Fitting a nanobody to a bacterial ABM domain-containing protein

A protein surface that mixes opposite charges with exposed hydrocarbon poses an awkward problem: a partner must cover the greasy parts while compensating any polar group it strips of water. This site on a bacterial ABM domain-containing protein is such a surface, with lysines, arginines and glutamates lying among nonpolar residues across helix, loop and strand.

The target sequence is: MIVTVVDIYVKSEKIDEFIEATTLNHKSSVMEEGNLRFDFLQDRSKPNHFLLYEAYESEDAAAAHKKTDHYLKWKSTVESWMERPRIGTQTNVIEPSDIASWKR

The starting nanobody is: QWQLVESGGGLVQAGGSLRLSCTASGFAVSRGFVGWYRQTAGNEREWVAFINVNGYTWYADSVKGRFTISRDNAKNTVYLQMNSLKPEDTAVYYCAASEDDDWLVGESAFAYWGQGTPVTVSS

The predicted pose of the binder on its target:
């Protein structure tokens, strides 16, 4: 199981467009085989700051996500709106330790 | 194996300019997320500028308008043109690269790093 927290800052004038585009990417991403989570979160104190909480069953499933049409379209759409490069932190899961607790 | 070698650091007076070079071997700079970090003694490395596979660039707020990152694919080299240098720009500058073109993997174990080139800006 691969869990990644993605830290995103967008240009202030692109916040609404980013929310719209990433909502579409979220809806497709949660339907991918091996996807467990694809939570899209906004910092309450800094509206241009977002987190993606991404969980996949395996490294192969996480890699397959980056080959999907919805990911590639999202990436090309939002790339110029980024205030800074995305930062991904890969994590080890301590809890929940049971993969059945992650499945929907 | 990926190797990154920085050059072009040195001593310069405030208001001056330097151009740093980062030459890669073992991979093409056009295929990765490549750029620059800097570090002062006793502090964490901070990102400075990056260029992605599509040629999009990002700059830290502290260097916007003064620094320019560029890439020469034929020489497999990434440059940092540093203009209007300030004493606050004094640091060891590191070239970094990631296999993932979407992520800043700076202090991650998956980032490839050069050995660093010191820059000193005197008043």
């Amino acid at each position: 199981m691969i869990v990644t927290v993605v830290d995103i800052y967008v240009k202030s004038e692109k916040i609404d467009e980013f929310i719209e585009a990433t909502t579409l990417n979220h809806k497709s991403s949660v339907m991918e085989e091996g996807n467990l989570r694809f939570d899209f979160l906004q910092d309450r104190s800094k509206p241009n700051h977002f987190l993606l909480y991404e969980a996949y069953e395996s490294e192969d499933a996480a890699a397959a996500h980056k080959k999907t049409d919805h990911y590639l379209k999202w990436k090309s759409t939002v790339e110029s709106w980024m205030e800074r490069p995305r930062i991904g932190t890969q994590t080890n899961v301590i809890e929940p330790s049971d993969i059945a607790s992650w499945k929907r | 194996q990926w190797q990154l070698v920085e050059s072009g650091g040195g001593l310069v007076q405030a208001g001056g300019s330097l151009r740093l070079s980062c030459t890669a071997s073992g991979f093409a700079v056009s295929r990765g997320f490549v750029g620059w970090y800097r570090q002062t003694a006793g502090n964490e490395r901070e990102w400075v500028a990056f260029i992605n596979v599509n040629g999009y660039t990002w700059y830290a707020d502290s260097v916007k308008g003064r620094f320019t990152i560029s890439r020469d694919n034929a020489k497999n080299t990434v440059y940092l043109q540093m203009n209007s240098l300030k004493p606050e720009d004094t640091a060891v500058y590191y070239c970094a690269a990631s296999e993932d073109d979407d992520w800043l993997v700076g202090e991650s174990a998956f980032a490839y790093w050069g050995q660093g080139t010191p820059v000193t800006v005197s008043s």

All structures and binding outcomes here come from computation, and none has been measured. Residues are numbered sequentially along each chain, not by an antibody scheme. Mutations are always in the binder, and the residues they touch belong to the target. Each design is made from the best one so far, the incumbent.

The first design is Tyr56→Asn + Leu104→Met. Tyr56, in the binding loop CDR2, rests against target Glu79 and Ser80, while Leu104, in CDR3, touches Ile87 and shares a backbone hydrogen bond with Arg86. The predicted effect on binding is positive, and both mutations are kept. Asn56 hydrogen-bonds to Glu79, and Met104 spreads over Val6, Arg86, Ile87 and Gly88. Either change could account for the gain.

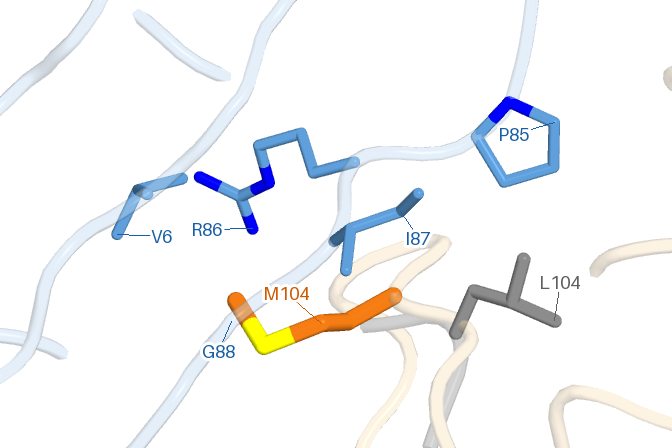
Leu104→Met near target Val6 and Pro85 through Gly88, with the old side chain gray, the new one orange and target residues blue. Throughout, dashed lines are the polar contacts of just the one model drawn; the discussion ignores those that don't recur across predictions.

Phe33→Tyr adds a hydroxyl to a CDR1 ring that lies against target Pro85. This pushes predicted binding downward, so Phe33 stays. Tyrosine still meets the proline, but binder Trp103 loses touch with target Glu79 and Met82, suggesting that the hydroxyl disturbs neighboring packing.

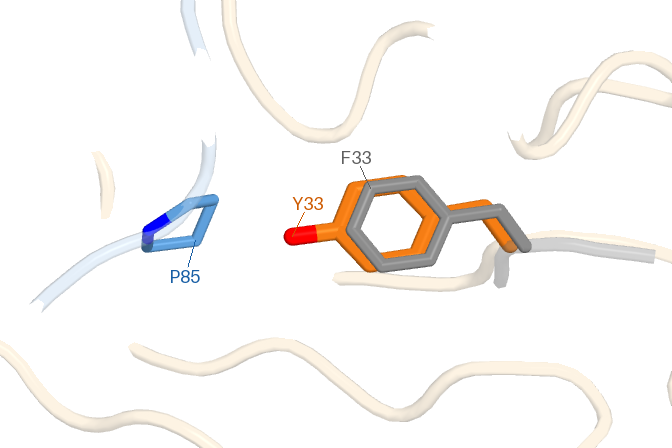
Phe33→Tyr beside target Pro85.

In Asn52→Asp + Asp100→Ser + Ser108→Thr, the original Asn52 hydrogen-bonds to target Glu79, Asp100 has no steady partner, and Ser108 grazes Gly88. Modelled affinity comes out far behind the incumbent's. No reliable bound arrangement emerges. A plausible cause is that Asp52 replaces a hydrogen-bond donor with a negative charge facing Glu79, though the other mutations may contribute.

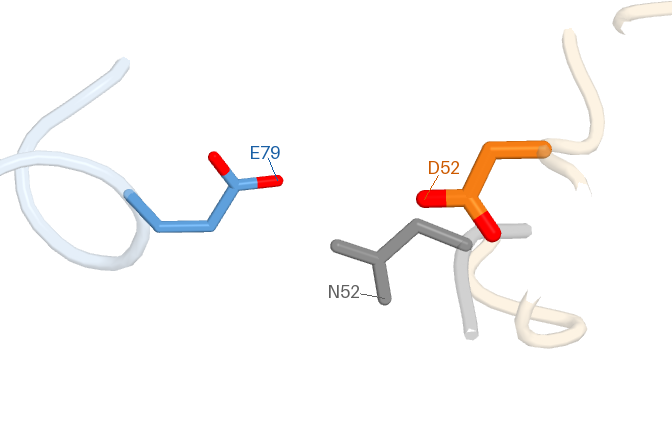
Asn52→Asp beside target Glu79.

Asn52→Arg + Trp58→Ser changes the same asparagine and a CDR2 tryptophan that covers target Arg84 and Pro85 while hydrogen-bonding to the Met82 backbone. The computed effect is strongly negative, and the binder cannot be placed with confidence. Arginine may be too long for this position, and serine probably leaves the proline poorly covered.

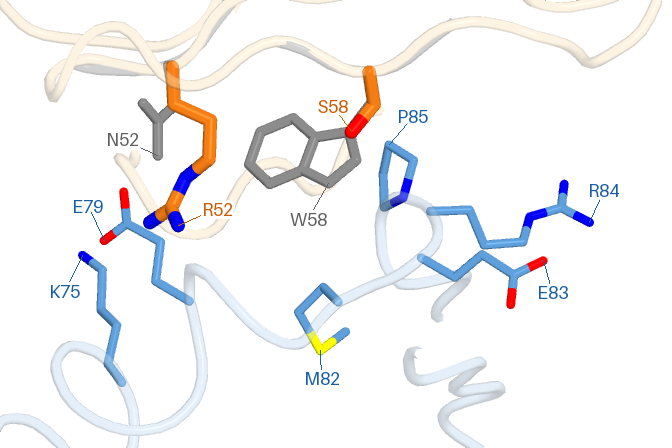
Trp58→Ser + Asn52→Arg laid onto the earlier design's pose, near target Glu79, Met82, Arg84 and Pro85.

Trp58→Tyr + Trp103→Ser alters that tryptophan again, along with one in CDR3 that lies against target Lys75, Val78, Glu79 and Met82 and pairs with the Arg86 backbone. Together they push expected binding downward. Tyr58 retains only the Pro85 contact, and Ser103 merely brushes the surface. Lost packing at either position could be responsible.

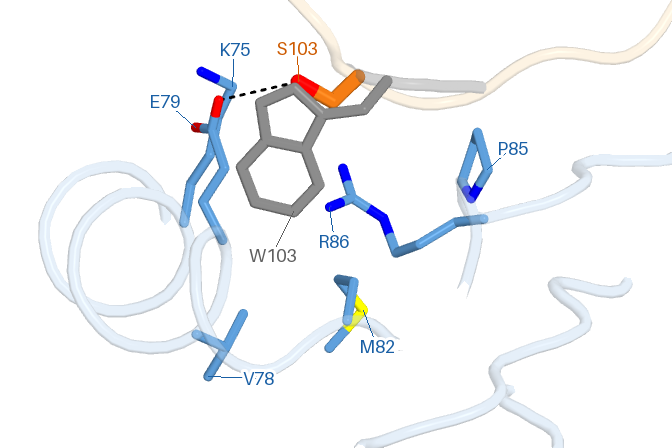
Trp103→Ser among target Lys75, Val78, Glu79, Met82, Pro85 and Arg86.

Met104→Asp + Val105→Ile acts along the target's strand. Met104 touches Val6 and Arg86 through Gly88, while Val105 contacts Pro85 and Ile87 and bonds backbone to backbone with Arg86. Predicted affinity comes out ahead, making this the incumbent. Asp104 rests on Arg86 and hydrogen-bonds to the Gly88 backbone, and Ile105 preserves valine's contacts. The new bond, the larger branched side chain, or both may help.

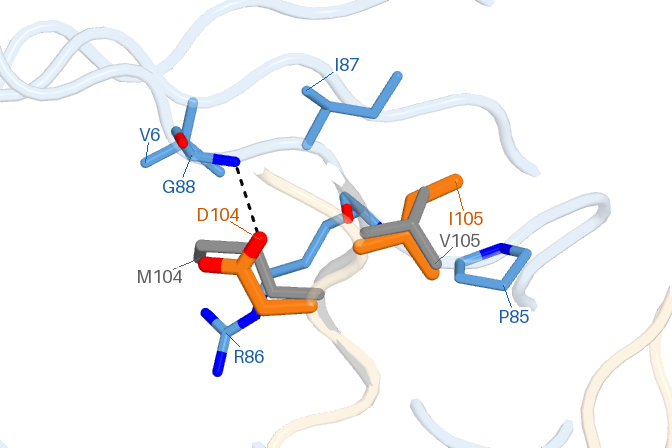
Val105→Ile + Met104→Asp near target Val6 and Pro85 through Gly88.

Asn52→Arg + Asp102→His replaces a partner of target Glu79 and a well-connected aspartate. Asp102 forms salt bridges with target Lys66 and Lys75, a hydrogen bond with Tyr71 and a backbone hydrogen bond with Arg86. The predicted effect is strongly negative, with no dependable structure for the complex. Histidine, being mostly neutral, probably serves the lysines poorly, but Arg52 is also a suspect.

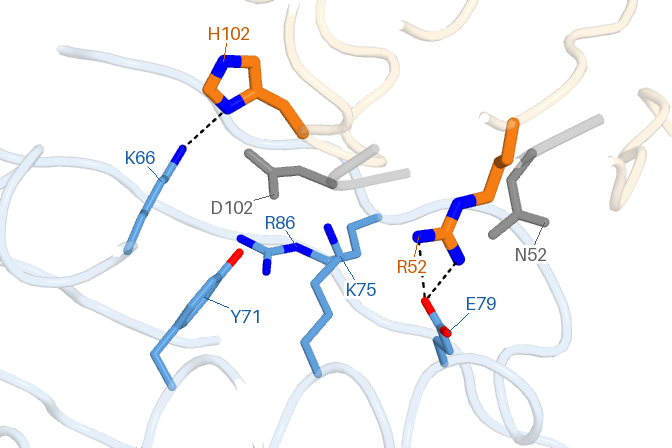
Asp102→His + Asn52→Arg with target Lys66, Tyr71, Lys75, Glu79 and Arg86.

Phe33→Met + Asn56→Ile exchanges the ring on target Pro85 and an amide bonded to Glu79. The pair moves modelled binding downward. Met33 scarcely reaches the proline, while Ile56 lies against Glu79 and Ser80 without a hydrogen bond. Looser packing or the missing polar contact could explain the decline.

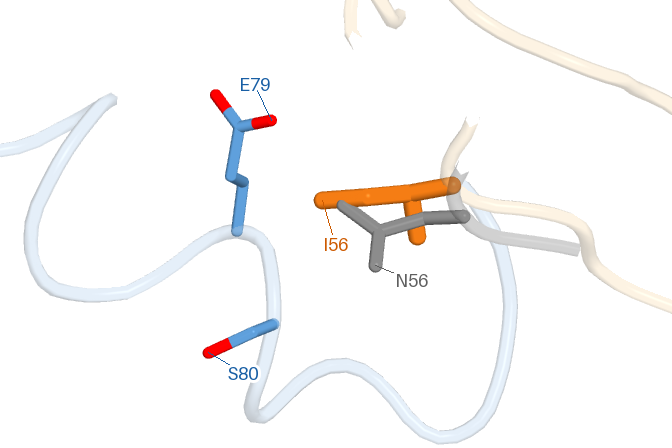
Asn56→Ile beside target Glu79 and Ser80.

Asp102→Glu + Asp104→Gly lengthens the acid that bridges target Lys66 and Lys75 and removes the side chain bonded to Gly88. Computed affinity falls far behind the incumbent's, and the binder finds no convincing placement. Glutamate keeps the charge, so the trouble may lie in its reach, or in glycine loosening the loop and giving up a bond.

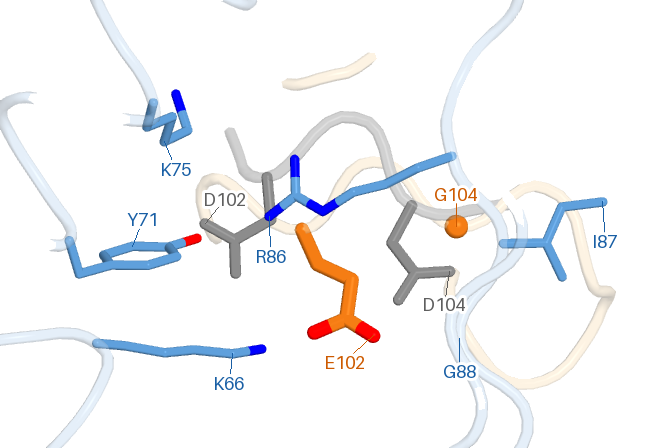
Asp102→Glu + Asp104→Gly near target Lys66, Tyr71, Lys75, Arg86 and Gly88.

In Trp103→Tyr + Ile105→Gln, both original residues pair with the target's Arg86 backbone. Trp103 also nestles against Trp74, Lys75, Val78, Glu79 and Met82, and Ile105 against Pro85 and Ile87. The expected effect on binding is strongly negative. The new contacts are too uncertain to read, but a smaller ring and a polar amide plausibly cover these hydrocarbon surfaces less well.

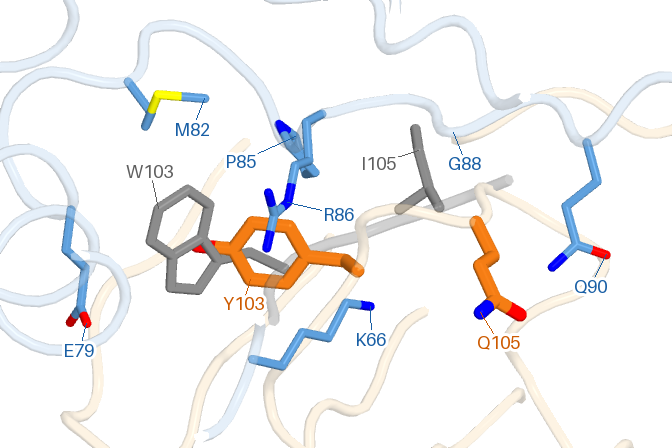
Trp103→Tyr + Ile105→Gln laid onto the earlier design's pose, near target Glu79, Met82, Pro85 and Arg86.

Asn54→Lys puts a positive charge where a CDR2 amide hydrogen-bonds to target Glu79. This pushes predicted binding downward. Lys54 does form a salt bridge with Glu79, but binder Asp102 loses its bond to target Tyr71. A salt bridge may not repay the cost of ordering and partly dehydrating a long, charged side chain.

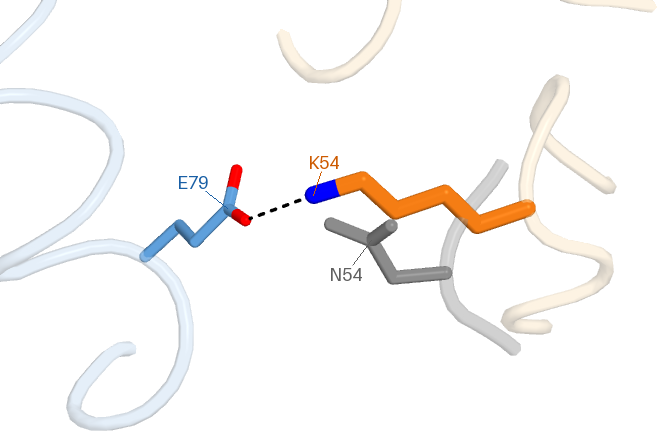
Asn54→Lys beside target Glu79.

Trp103→Ser, now alone, removes the indole ring lying against the target's helix, Met82 and Arg86. Modelled affinity comes out behind the incumbent's. Serine keeps the backbone bond to Arg86 but none of the packing, which suggests that the ring itself contributes. A salt bridge from binder Lys64 to target Glu83 also disappears.

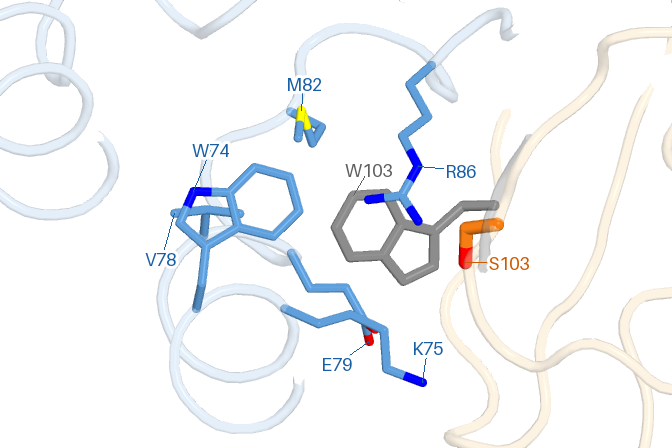
Trp103→Ser among target Trp74, Lys75, Val78, Glu79, Met82 and Arg86.

Phe33→Leu + Asn56→Asp + Asp102→Ser changes the partners of target Pro85, of Glu79, and of the Lys66, Tyr71 and Lys75 cluster, respectively. The predicted effect is strongly negative. Leu33 and Ser102 make no lasting contact, and Asp56 sets its negative charge near Glu79. Each looks costly, and a salt bridge gained between binder Asp101 and target Lys75 evidently does not compensate.

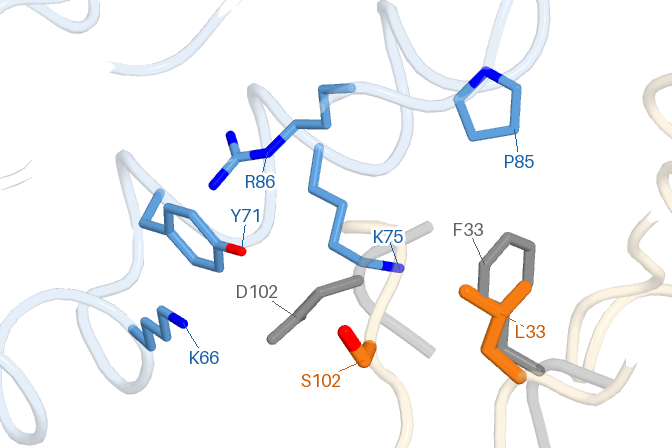
Asp102→Ser + Phe33→Leu with target Lys66, Tyr71, Lys75, Pro85 and Arg86.

Asn56→Arg + Trp58→Leu replaces an amide bonded to target Glu79 and the indole covering Met82, Arg84 and Pro85. Computed binding drops sharply, leaving no trustworthy bound structure. Leucine's side chain cannot hydrogen-bond to the Met82 backbone, a likely liability, although arginine's share is unknown.

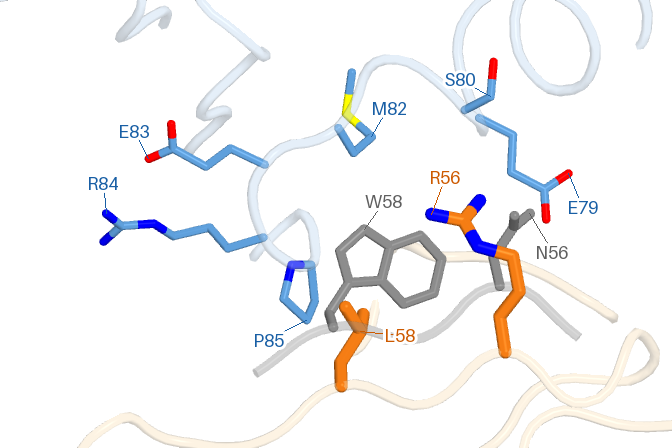
Trp58→Leu + Asn56→Arg near target Glu79, Ser80, Met82, Arg84 and Pro85.

Asn56→Tyr trades the hydrogen bond to target Glu79 for the starting residue. Predicted affinity comes out ahead, and this becomes the incumbent. Tyr56 lies on Ser80 and hydrogen-bonds to its backbone and to Lys11, while binder Asn54 settles against target Glu79. The ring's broader reach probably helps. In hindsight, the first design's gain may have come from Met104, though the surrounding sequence has since changed.

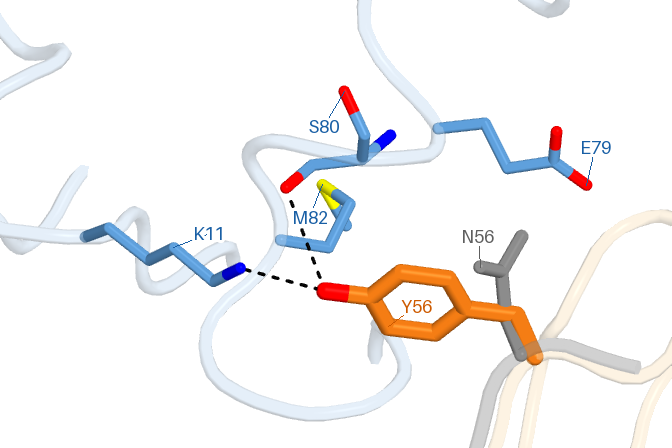
Asn56→Tyr with target Lys11, Glu79, Ser80 and Met82.

Arg31→Ser + Ser108→Asp + Phe110→Leu involves the periphery: Ser108 just brushes target Gln90, and the others have no steady partner. The modelled effect on binding is positive, and all three mutations pass into the incumbent. Asp108 now rests against Gln90, while Ser31 and Leu110 remain unengaged. These contacts do little to explain the gain.

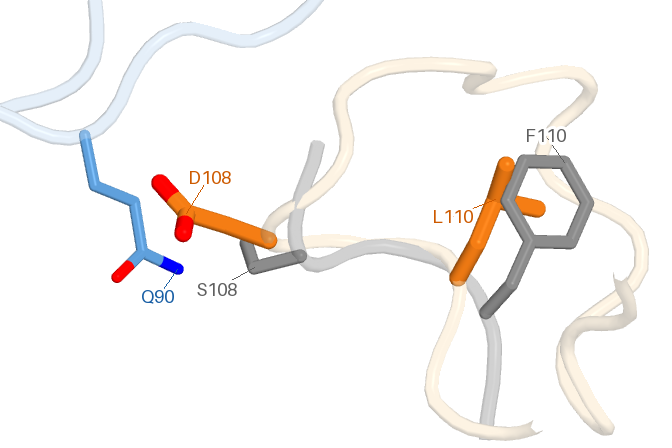
Ser108→Asp + Phe110→Leu with target Gln90.

In Asn54→Arg + Asp101→Tyr, the original Asn54 touches and hydrogen-bonds to target Glu79, while Asp101 makes a backbone hydrogen bond with Lys75 and sits near Glu79's like charge. The pair pushes expected binding steeply downward. Arg54 forms a salt bridge with Glu79 but also approaches positive Lys75, and Tyr101 lies against Lys66. Binder Asp102 loses its backbone bond with target Arg86, so both repulsion and a shifted CDR3 may be involved.

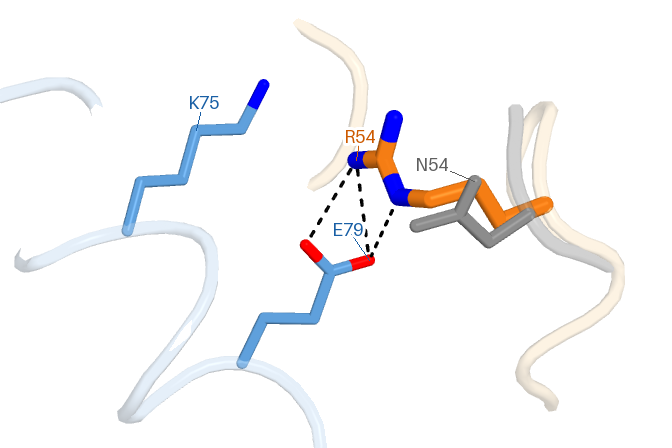
Asn54→Arg with target Lys75 and Glu79.

Trp58→Tyr by itself swaps the aromatic group that covers target Met82, Arg84 and Pro85 and bonds to the Met82 backbone. Computed affinity comes out far behind the incumbent's. Tyr58 still touches Arg84 and Pro85 but loses Met82 entirely, suggesting that the indole's shape and donor position matter. The penalty is larger than when this mutation accompanied Trp103→Ser, so its size seems to depend on context.

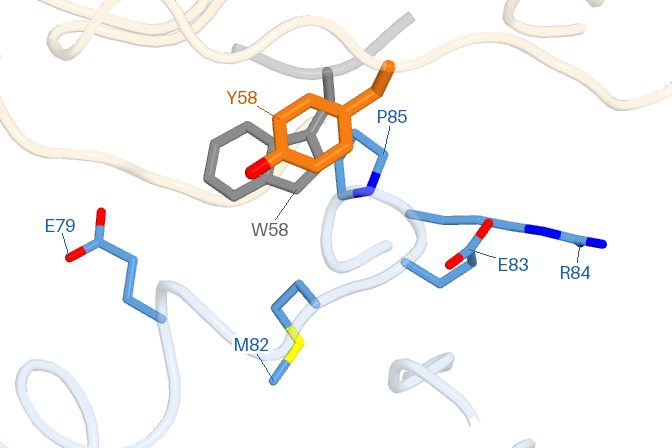
Trp58→Tyr near target Glu79 and Met82 through Pro85.

Phe33→Met + Tyr56→Phe + Asp101→Lys changes residues that contact target Pro85, Ser80 and Lys75, respectively. The predicted effect is strongly negative. Phe56 lies against Glu79 and Ser80, but Met33 and Lys101 only skim their partners, and binder Asp102 again loses its backbone bond with target Arg86. These weakened contacts are plausible causes, though the missing hydroxyl cannot be excluded.

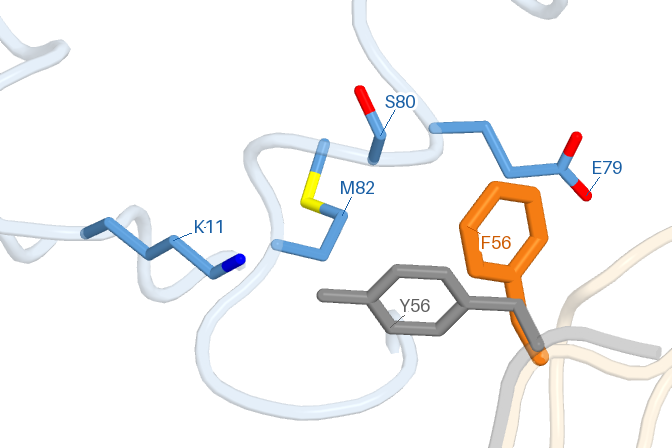
Tyr56→Phe with target Lys11, Glu79, Ser80 and Met82.

The best design overall carries Arg31→Ser + Leu104→Asp + Val105→Ile + Ser108→Asp + Phe110→Leu, with position 56 back at tyrosine. It is predicted to bind far better than the start, through a confidently modelled interface.

Its sequence is: QWQLVESGGGLVQAGGSLRLSCTASGFAVSSGFVGWYRQTAGNEREWVAFINVNGYTWYADSVKGRFTISRDNAKNTVYLQMNSLKPEDTAVYYCAASEDDDWDIGEDALAYWGQGTPVTVSS

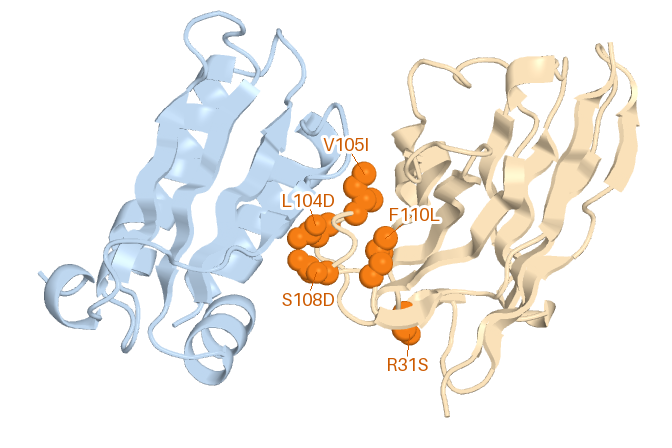
The final complex, with the target pale blue, the binder pale orange and side chains that differ from the start as orange spheres.

The predictions favor a binder that covers the target's Met82 to Pro85 loop and adjoining helix with large aromatic groups. Single mutations support Trp58 against Met82 and Pro85, Trp103 against the helix, Phe33 on Pro85 and Tyr56 on Ser80. Around target Glu79 they favor short, neutral hydrogen-bond donors, with direct evidence for binder Asn54 and indirect evidence for Asn52.

In CDR3, the favored pattern is Asp102 facing target Lys66 and Tyr71, backbone pairing with Arg86, Asp104 bonding to the Gly88 backbone, nonpolar Ile105 over Pro85 and Ile87, and Asp108 beside Gln90, although these preferences rest on combined mutations. The designs predicted to fare worse are those that shrink either tryptophan, replace Phe33 or Asp102, or put a charge of either sign at binder positions 52, 54 or 56, even when that charge makes a salt bridge.